Nanobody design against the UPF0102 protein B0F89_11286

The target, UPF0102 protein B0F89_11286: MIGKTLSKNKGNLAENKACEFLISQNFKIIEKNFYAKKLGEIDIIAKKNSIYHFCEVKSANDYETAVNNISKSKISKLTRSIDYYLQIKNLNTAYTLDAIIVVDEEITHLENITF

The starting nanobody, numbered sequentially rather than by an antibody scheme: EVQLVESGGGLVQPGGSLTLSCAASGFTFSNSVMAWYRQAPGKKRELVAGILTDGATYYMDSVKGRFTISRDNAKNSVYLQMNSLRAEDTAVYYCAAYDRYDGSLEYWGQGTLVTVSS

Folding the sequences together gives this model.
């Protein structure tokens, strides 16, 4: 049987696309799939112009569904995961929480979605 | 030696169309993310469009719906079809390549000038 971790393989495809996208926009990929214990996982951590970008990768069948379903509860959970990351890395830095939307063959980067 | 050679730039009227081409050599093209950047006089270089190794694309907002990026791995080439050109599209257009296995490896062409003017 090929691939015993199918959910990880599906996540890796969208995350690989997101990483290629970020690289081509001159981001440095700092870390992928950072596990914040019970708070969850941060998909991609990247840096550009001294600003950390904590990226949530969403793969959906349509863009409007992906954007409309970014809930305040998910944003709050991601924000706490970011706070944990900053704490354990002893970082005091500018940062944003971003979404990277992968729909079909198009990628959209939504910066600073905490608003 | 890595080379990226842009062509197809020129003078075009507003509302016109142009196709830019970028021929690549000296690296494994199919393993590279390809992008078009542009730089107008006195401005910073900005991303126009990109195409991933699997063909997924992205565009800056002001060109979406007007420009189309494509790639031909058999010809080691990337293209930018530019439609409905505007004066603000006037710039030197650069082809860029980023290795997907070593994201720090990036290569640039010398640029091709596009002028949109009456």
């Amino acid at each position: 049987m090929i691939g015993k971790t199918l959910s990880k393989n599906k996540g890796n495809l969208a995350e690989n696309k997101a990483c290629e996208f970020l690289i081509s926009q001159n981001f440095k990929i700092i870390e992928k799939n950072f596990y914040a214990k019970k708070l969850g996982e941060i998909d991609i951590i990247a840096k550009k112009n001294s600003i950390y970008h904590f990226c949530e990768v969403k793969s959906a069948n349509d863009y409007e569904t992906a954007v409309n379903n970014i809930s305040k509860s998910k944003i709050s959970k991601l924000t706490r995961s970011i706070d944990y990351y900053l704490q354990i890395k002893n970082l005091n830095t500018a940062y944003t929480l971003d979404a990277i939307i992968v729909v079909d063959e198009e990628i959209t980067h939504l910066e600073n979605i905490t608003f | 030696e890595v080379q990226l050679v842009e062509s197809g730039g020129g003078l075009v009227q507003p509302g016109g169309s142009l196709t830019l081409s970028c021929a690549a050599s000296g690296f494994t093209f199919s393993n590279s993310v390809m992008a078009w950047y542009r730089q107008a006089p006195g401005k910073k270089r900005e991303l126009v469009a990109g195409i991933l190794t699997d063909g997924a694309t992205y565009y800056m907002d002001s060109v979406k719906g007007r420009f189309t990026i494509s790639r031909d791995n058999a010809k080691n080439s990337v293209y930018l079809q530019m439609n409905s050109l505007r004066a603000e599209d006037t710039a030197v257009y650069y082809c860029a390549a980023y290795d997907r296995y070593d994201g720090s490896l990036e290569y640039w062409g010398q640029g091709t000038l596009v002028t949109v003017s009456s």

Every structure and outcome here comes from computational prediction, and none has been measured in an experiment.

1. What does L105K do, when the binder's L105, in CDR3, has no steady contact with the target? It makes a poorer predicted binder, with no reliable placement on the target, so the starting design remains the incumbent. The contacts do not explain the loss.

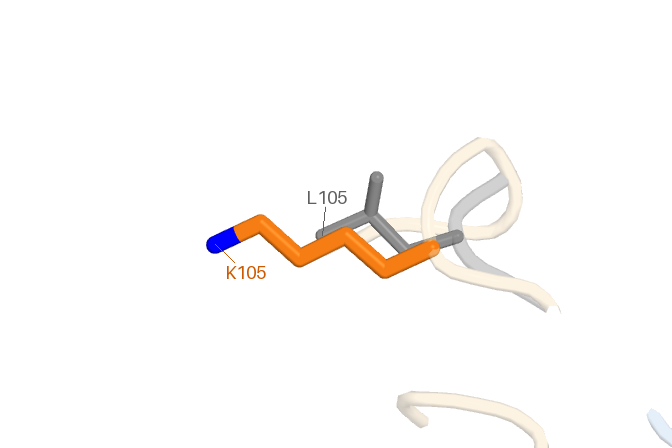
The binder's L105K, with the old side chain gray and the new one orange; target residues, blue in close-ups, are too distant to appear here. These views use one predicted model apiece and draw its polar contacts as dashes; only those that persist from model to model count as bonds in the text.

2. In CDR2, the binder's L52 rests against target K17, E20 and I107, and its D54 forms a salt bridge with that lysine. In CDR3, G103 grazes target I23. What follows from L52V, D54N and G103P together? The variant is a poorer predicted binder, and its position is uncertain. A shorter hydrophobic side chain, a lost charge or a stiffer loop could each be responsible.

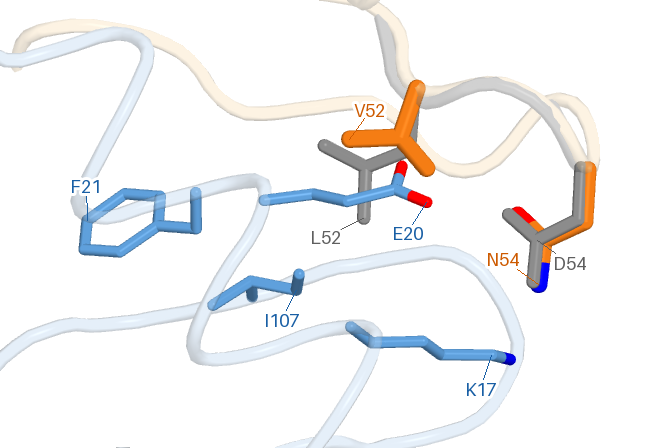
L52V and D54N beside target K17, E20, F21 and I107.

3. How do V33L, G55K and R100H fare? The binder's V33, in CDR1, lies against target E20 and S24, its G55 in CDR2 brushes target E105, and its R100 in CDR3 forms a salt bridge with target E20. The result is a poorer predicted binder than the incumbent, without a convincing fit. Histidine, shorter than arginine and mostly uncharged, probably cannot keep the bridge, though the other replacements may contribute.

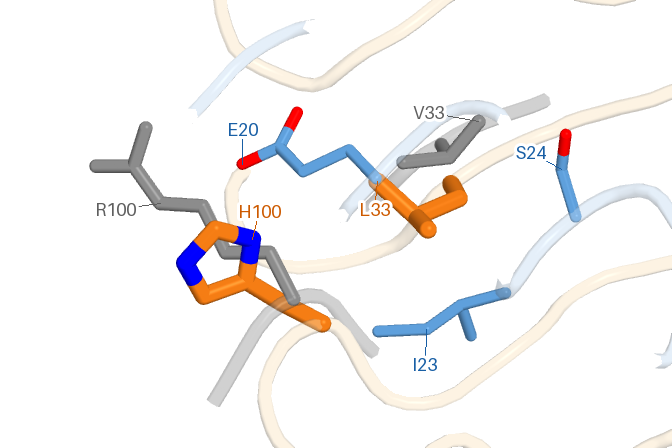
V33L and R100H with target E20, I23 and S24.

4. The binder's A56, in CDR2, touches target E105. Its Y98, in CDR3, leans on target I23 and S24 and hydrogen-bonds to N26, while its G103 skims the same isoleucine. Where do A56H, Y98Q and G103Y lead? They lead to a poorer predicted binder that cannot be placed with confidence. Added bulk at 56 or 103 may crowd the interface, or glutamine may serve poorly at 98; this round cannot separate them.

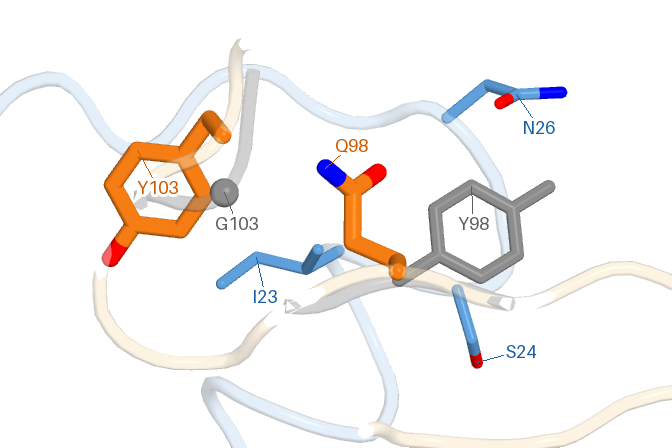
G103Y and Y98Q near target I23, S24 and N26.

5. What about D54E alone, which lengthens the binder's acidic side chain where it meets target K17 in a salt bridge? This too is a poorer predicted binder, and no dependable complex emerges. The charge is unchanged, so the likely trouble is geometry: an extra methylene shifts the carboxylate and makes it more mobile.

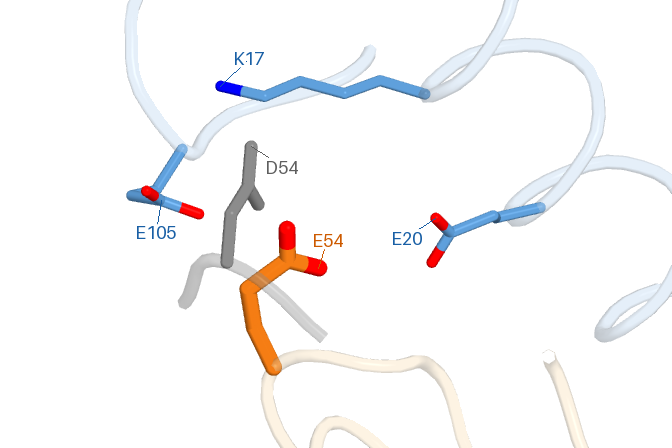
D54E with target K17, E20 and E105.

6. The binder's Y58, in CDR2, sits against target F21 and hydrogen-bonds to S24. Its A56 touches target E105, and its Y98 meets target I23, S24 and N26. What happens with A56T, Y58F and Y98R? The design is a far better predicted binder and becomes the incumbent, carrying all three replacements forward. T56 hydrogen-bonds to target K17 and nestles among K17, E105, E106 and I107. F58 lies against target F21 and I107, and R98 touches target S24 and hydrogen-bonds to its backbone. Elsewhere, the binder's L52 trades target I107 for F21, while framework Y37 and L47 let go of target S24 and Q25, respectively. Plausibly, threonine fills space between the target's helix and strand while adding a polar bond, and phenylalanine suits a hydrophobic patch, but no single replacement can take the credit.

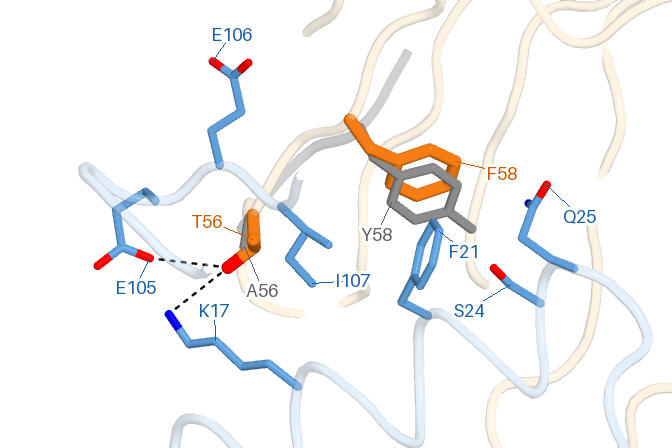
A56T and Y58F among target K17, F21, S24, Q25, E105, E106 and I107.

7. In the new incumbent, the binder's D54 still pairs with target K17. How does D54E behave in this setting? It gives a far poorer predicted binder, with no trustworthy placement. Two losses in two backgrounds suggest that glutamate holds its charge in an unsuitable spot, however conservative the replacement looks.

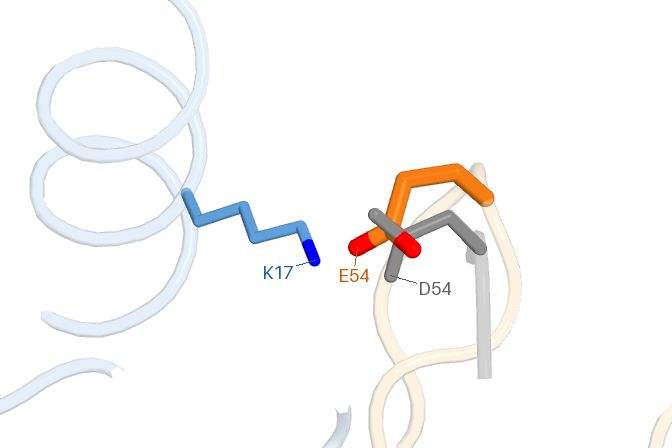
D54E next to target K17.

8. What is the effect of R100S, given that the binder's R100 both lies against target E20 and forms a salt bridge with it? A poorer predicted binder results, and arginine stays. S100 still touches target E20, but the bridge is gone. The binder's Y37 regains its bond to the target S24 backbone, F58 reaches target S24 and R98 reaches target I23, while L52 loses target F21 and T56 no longer presses on target K17 or E106. The likeliest reading is that a short, neutral side chain cannot replace the charge pairing, and the rearranged contacts do not compensate.

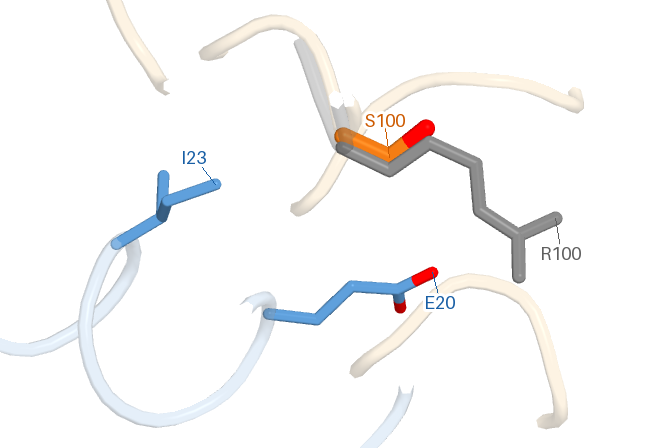
R100S beside target E20 and I23.

9. In CDR2, the binder's T53 hydrogen-bonds to target E20 through both backbone and side chain, and its T56 bonds to target K17. Its R98 bonds to the target S24 backbone. What comes of T53R, T56N and R98L? The variant is a much poorer predicted binder, and its docking is unresolved. All three replacements disturb hydrogen bonding, a likely cause: arginine lacks threonine's hydroxyl, asparagine has a different reach, and leucine's side chain offers no donor.

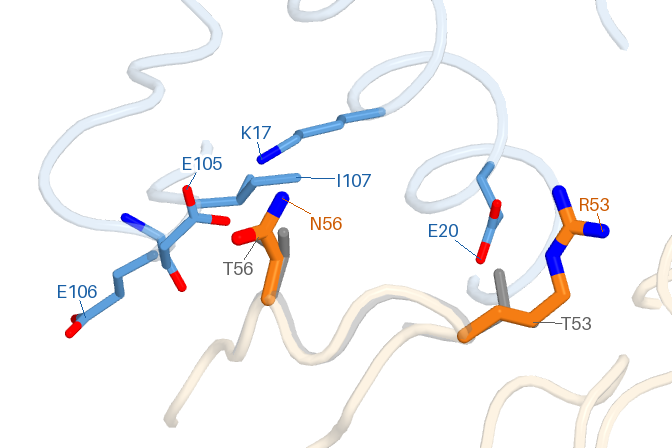
T56N and T53R with target K17, E20, E105, E106 and I107.

10. Suppose the replacements are V33T, R100K and G103K: what then? The binder's V33 touches target E20 and S24, its R100 pairs with that glutamate, and its G103 only just reaches target I23. Compared with the incumbent, this is a far poorer predicted binder, lacking a credible fit. Lysine keeps the charge at 100 but may not reproduce arginine's forked hydrogen bonding. A more polar residue at 33, or the loss of a flexible glycine, could matter as much.

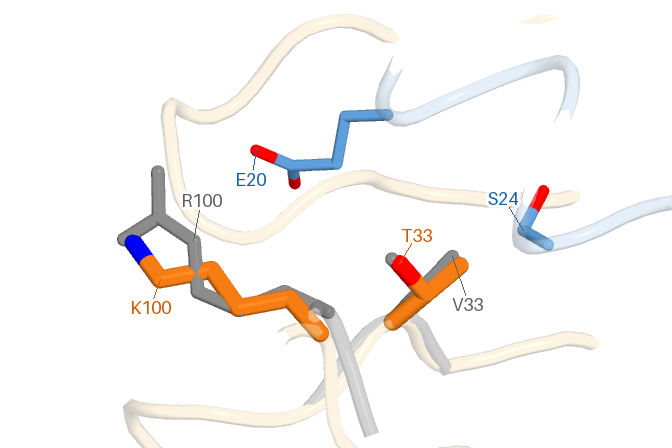
R100K and V33T near target E20 and S24.

11. The binder's L52 now lies against target K17, E20 and F21, its T56 spans target K17 and E105 to I107, and its F58 covers target F21 and I107. How does the design respond to L52F, T56N and F58D? It becomes a much poorer predicted binder, with no settled position. Putting a carboxylate against hydrophobic residues is probably costly, although a larger ring at 52 and asparagine at 56 are also suspects.

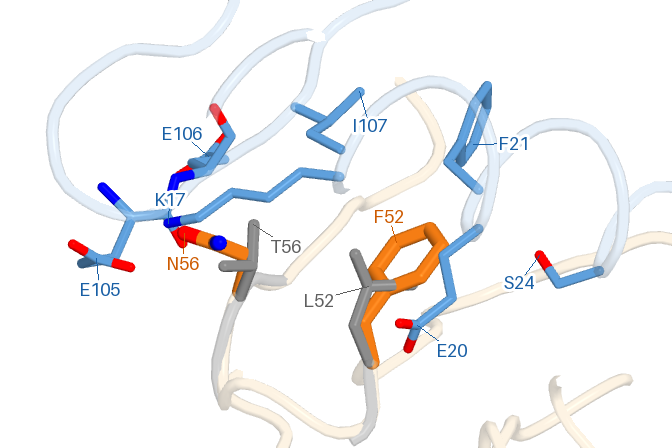
T56N and L52F among target K17, E20, F21, S24, E105, E106 and I107.

12. What should we expect from T56N, T57I and F58Y? The binder's T57 makes backbone-to-backbone hydrogen bonds with target E105 and I107, flanked in CDR2 by T56, bonded to target K17, and F58, against target F21 and I107. The round yields a far poorer predicted binder whose contacts cannot be read reliably. Isoleucine could in principle keep the backbone bonds, and tyrosine restores the starting residue. T56N has now appeared in three large losses, which casts suspicion on it, but it has not been tested alone.

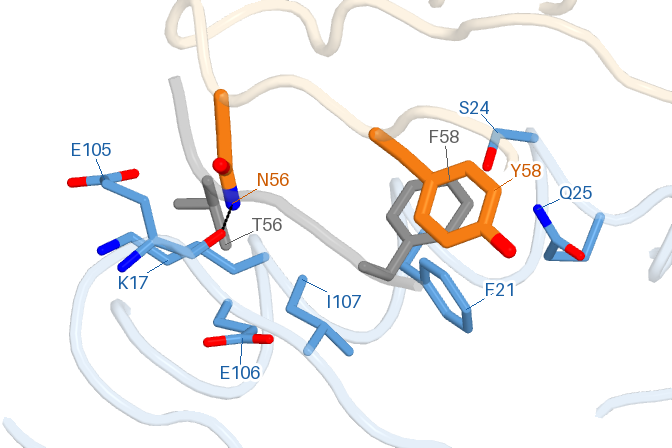
T56N and F58Y with target K17, F21, S24, Q25, E105, E106 and I107.

13. What does L52W do by itself, at a binder position that touches target K17, E20 and F21? A far poorer predicted binder is the answer, and no convincing complex forms. Leucine apparently fits a confined space against the target's helix, where a broad, rigid indole would push the partners apart.

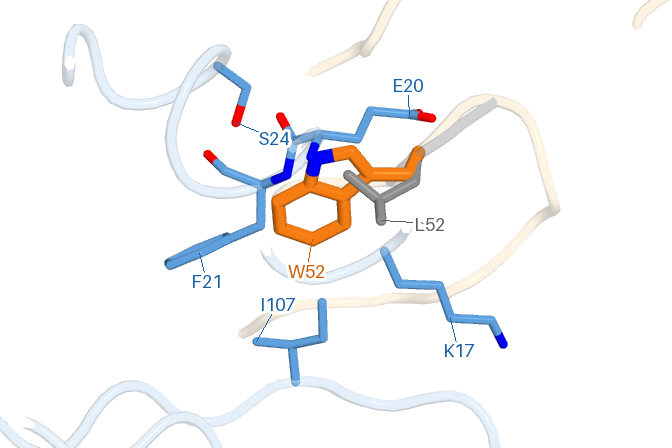
L52W beside target K17, E20, F21, S24 and I107.

14. The binder's D54 forms its salt bridge with target K17. What happens when D54Y puts a neutral aromatic side chain there? The variant is a better predicted binder and takes over as the incumbent. The bridge disappears, but Y54 lies along target L13, N16, K17 and E20. Broad contact with the helix, probably including the hydrocarbon stem of the lysine, seems to be worth more than the charge pair. This also suggests that glutamate's difficulty here is not simply a lack of room.

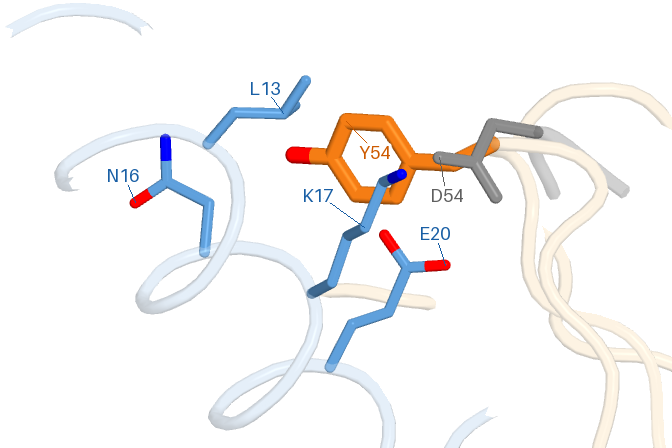
D54Y with target L13, N16, K17 and E20.

15. How do T56Y, T57N and G103W compare with this incumbent? The binder's T56 now hydrogen-bonds to target K17 and E105, its T57 bonds to the backbone of target E105 and I107, and its G103 still grazes target I23. They make a much poorer predicted binder, one with no secure placement. Tyrosine may be too large beside the paired backbones, asparagine favors strand structure less than threonine does, and tryptophan may distort CDR3. Any of these could account for it.

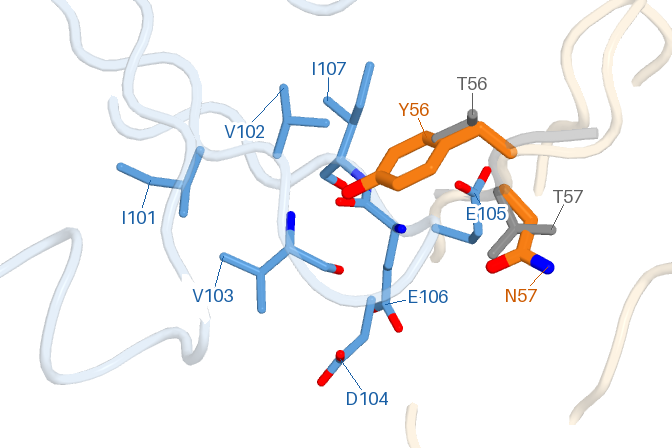
T56Y and T57N alongside target residues I101 through I107.

16. The binder's V33 rests on target E20 and S24, while its G55 and its CDR3 residue Y101 make only glancing contact with target E105 and I23, respectively. What do V33Q, G55S and Y101S bring? The design is a far poorer predicted binder, its orientation is uncertain, and the incumbent stands. Glutamine may fit badly where compact valine sits, or the other two replacements may alter loop shape in ways that contacts do not reveal.

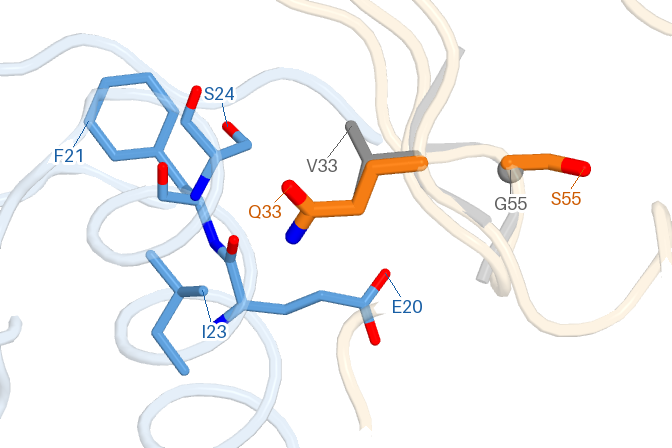
V33Q and G55S near target E20, F21, I23 and S24.

The best design overall comes from round 14, carries D54Y, A56T, Y58F and Y98R, and is a far better predicted binder than the start, with a confidently modelled interface: EVQLVESGGGLVQPGGSLTLSCAASGFTFSNSVMAWYRQAPGKKRELVAGILTYGTTFYMDSVKGRFTISRDNAKNSVYLQMNSLRAEDTAVYYCAARDRYDGSLEYWGQGTLVTVSS

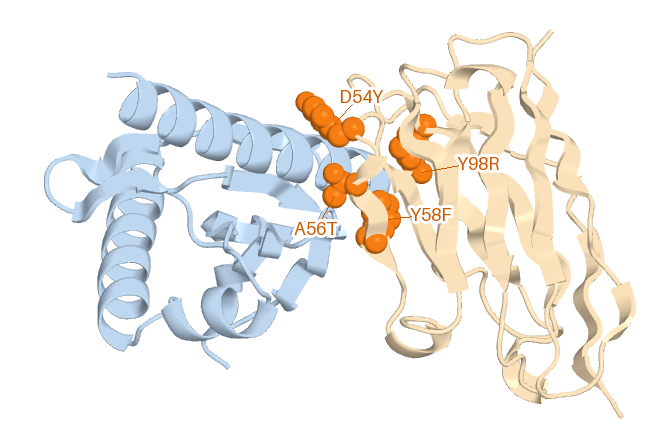
The whole final complex, with the target pale blue, the binder pale orange and the side chains that differ from the start as orange spheres.

What, then, does this target want from a binder? The predictions favor a CDR2 that engages both the target's helix and its nearby strand. Facing the helix, they favor a medium-sized hydrophobic leucine at binder position 52, a threonine at 53 that hydrogen-bonds to target E20, and a tyrosine at 54 spread over target L13, N16, K17 and E20. Toward the strand, the best design has a small, polar T56 and backbone pairing from T57 to target E105 and I107, with the binder's Y59 and framework K64 meeting target E106. Its hydrophobic F58 covers target F21.

Around this core, the predictions favor compact valine at binder position 33, arginine at 100 to pair with target E20, and arginine at 98 to bond to target S24 and N26, though T56, F58 and R98 are supported only as a set. Single replacements in the binder argue against tryptophan at 52, glutamate at 54, serine at 100 and lysine at 105. More tentatively, since they occur only in combinations, the predictions disfavor asparagine or aromatic rings at 56, an acid at 58, and replacing the glycines at 55 and 103.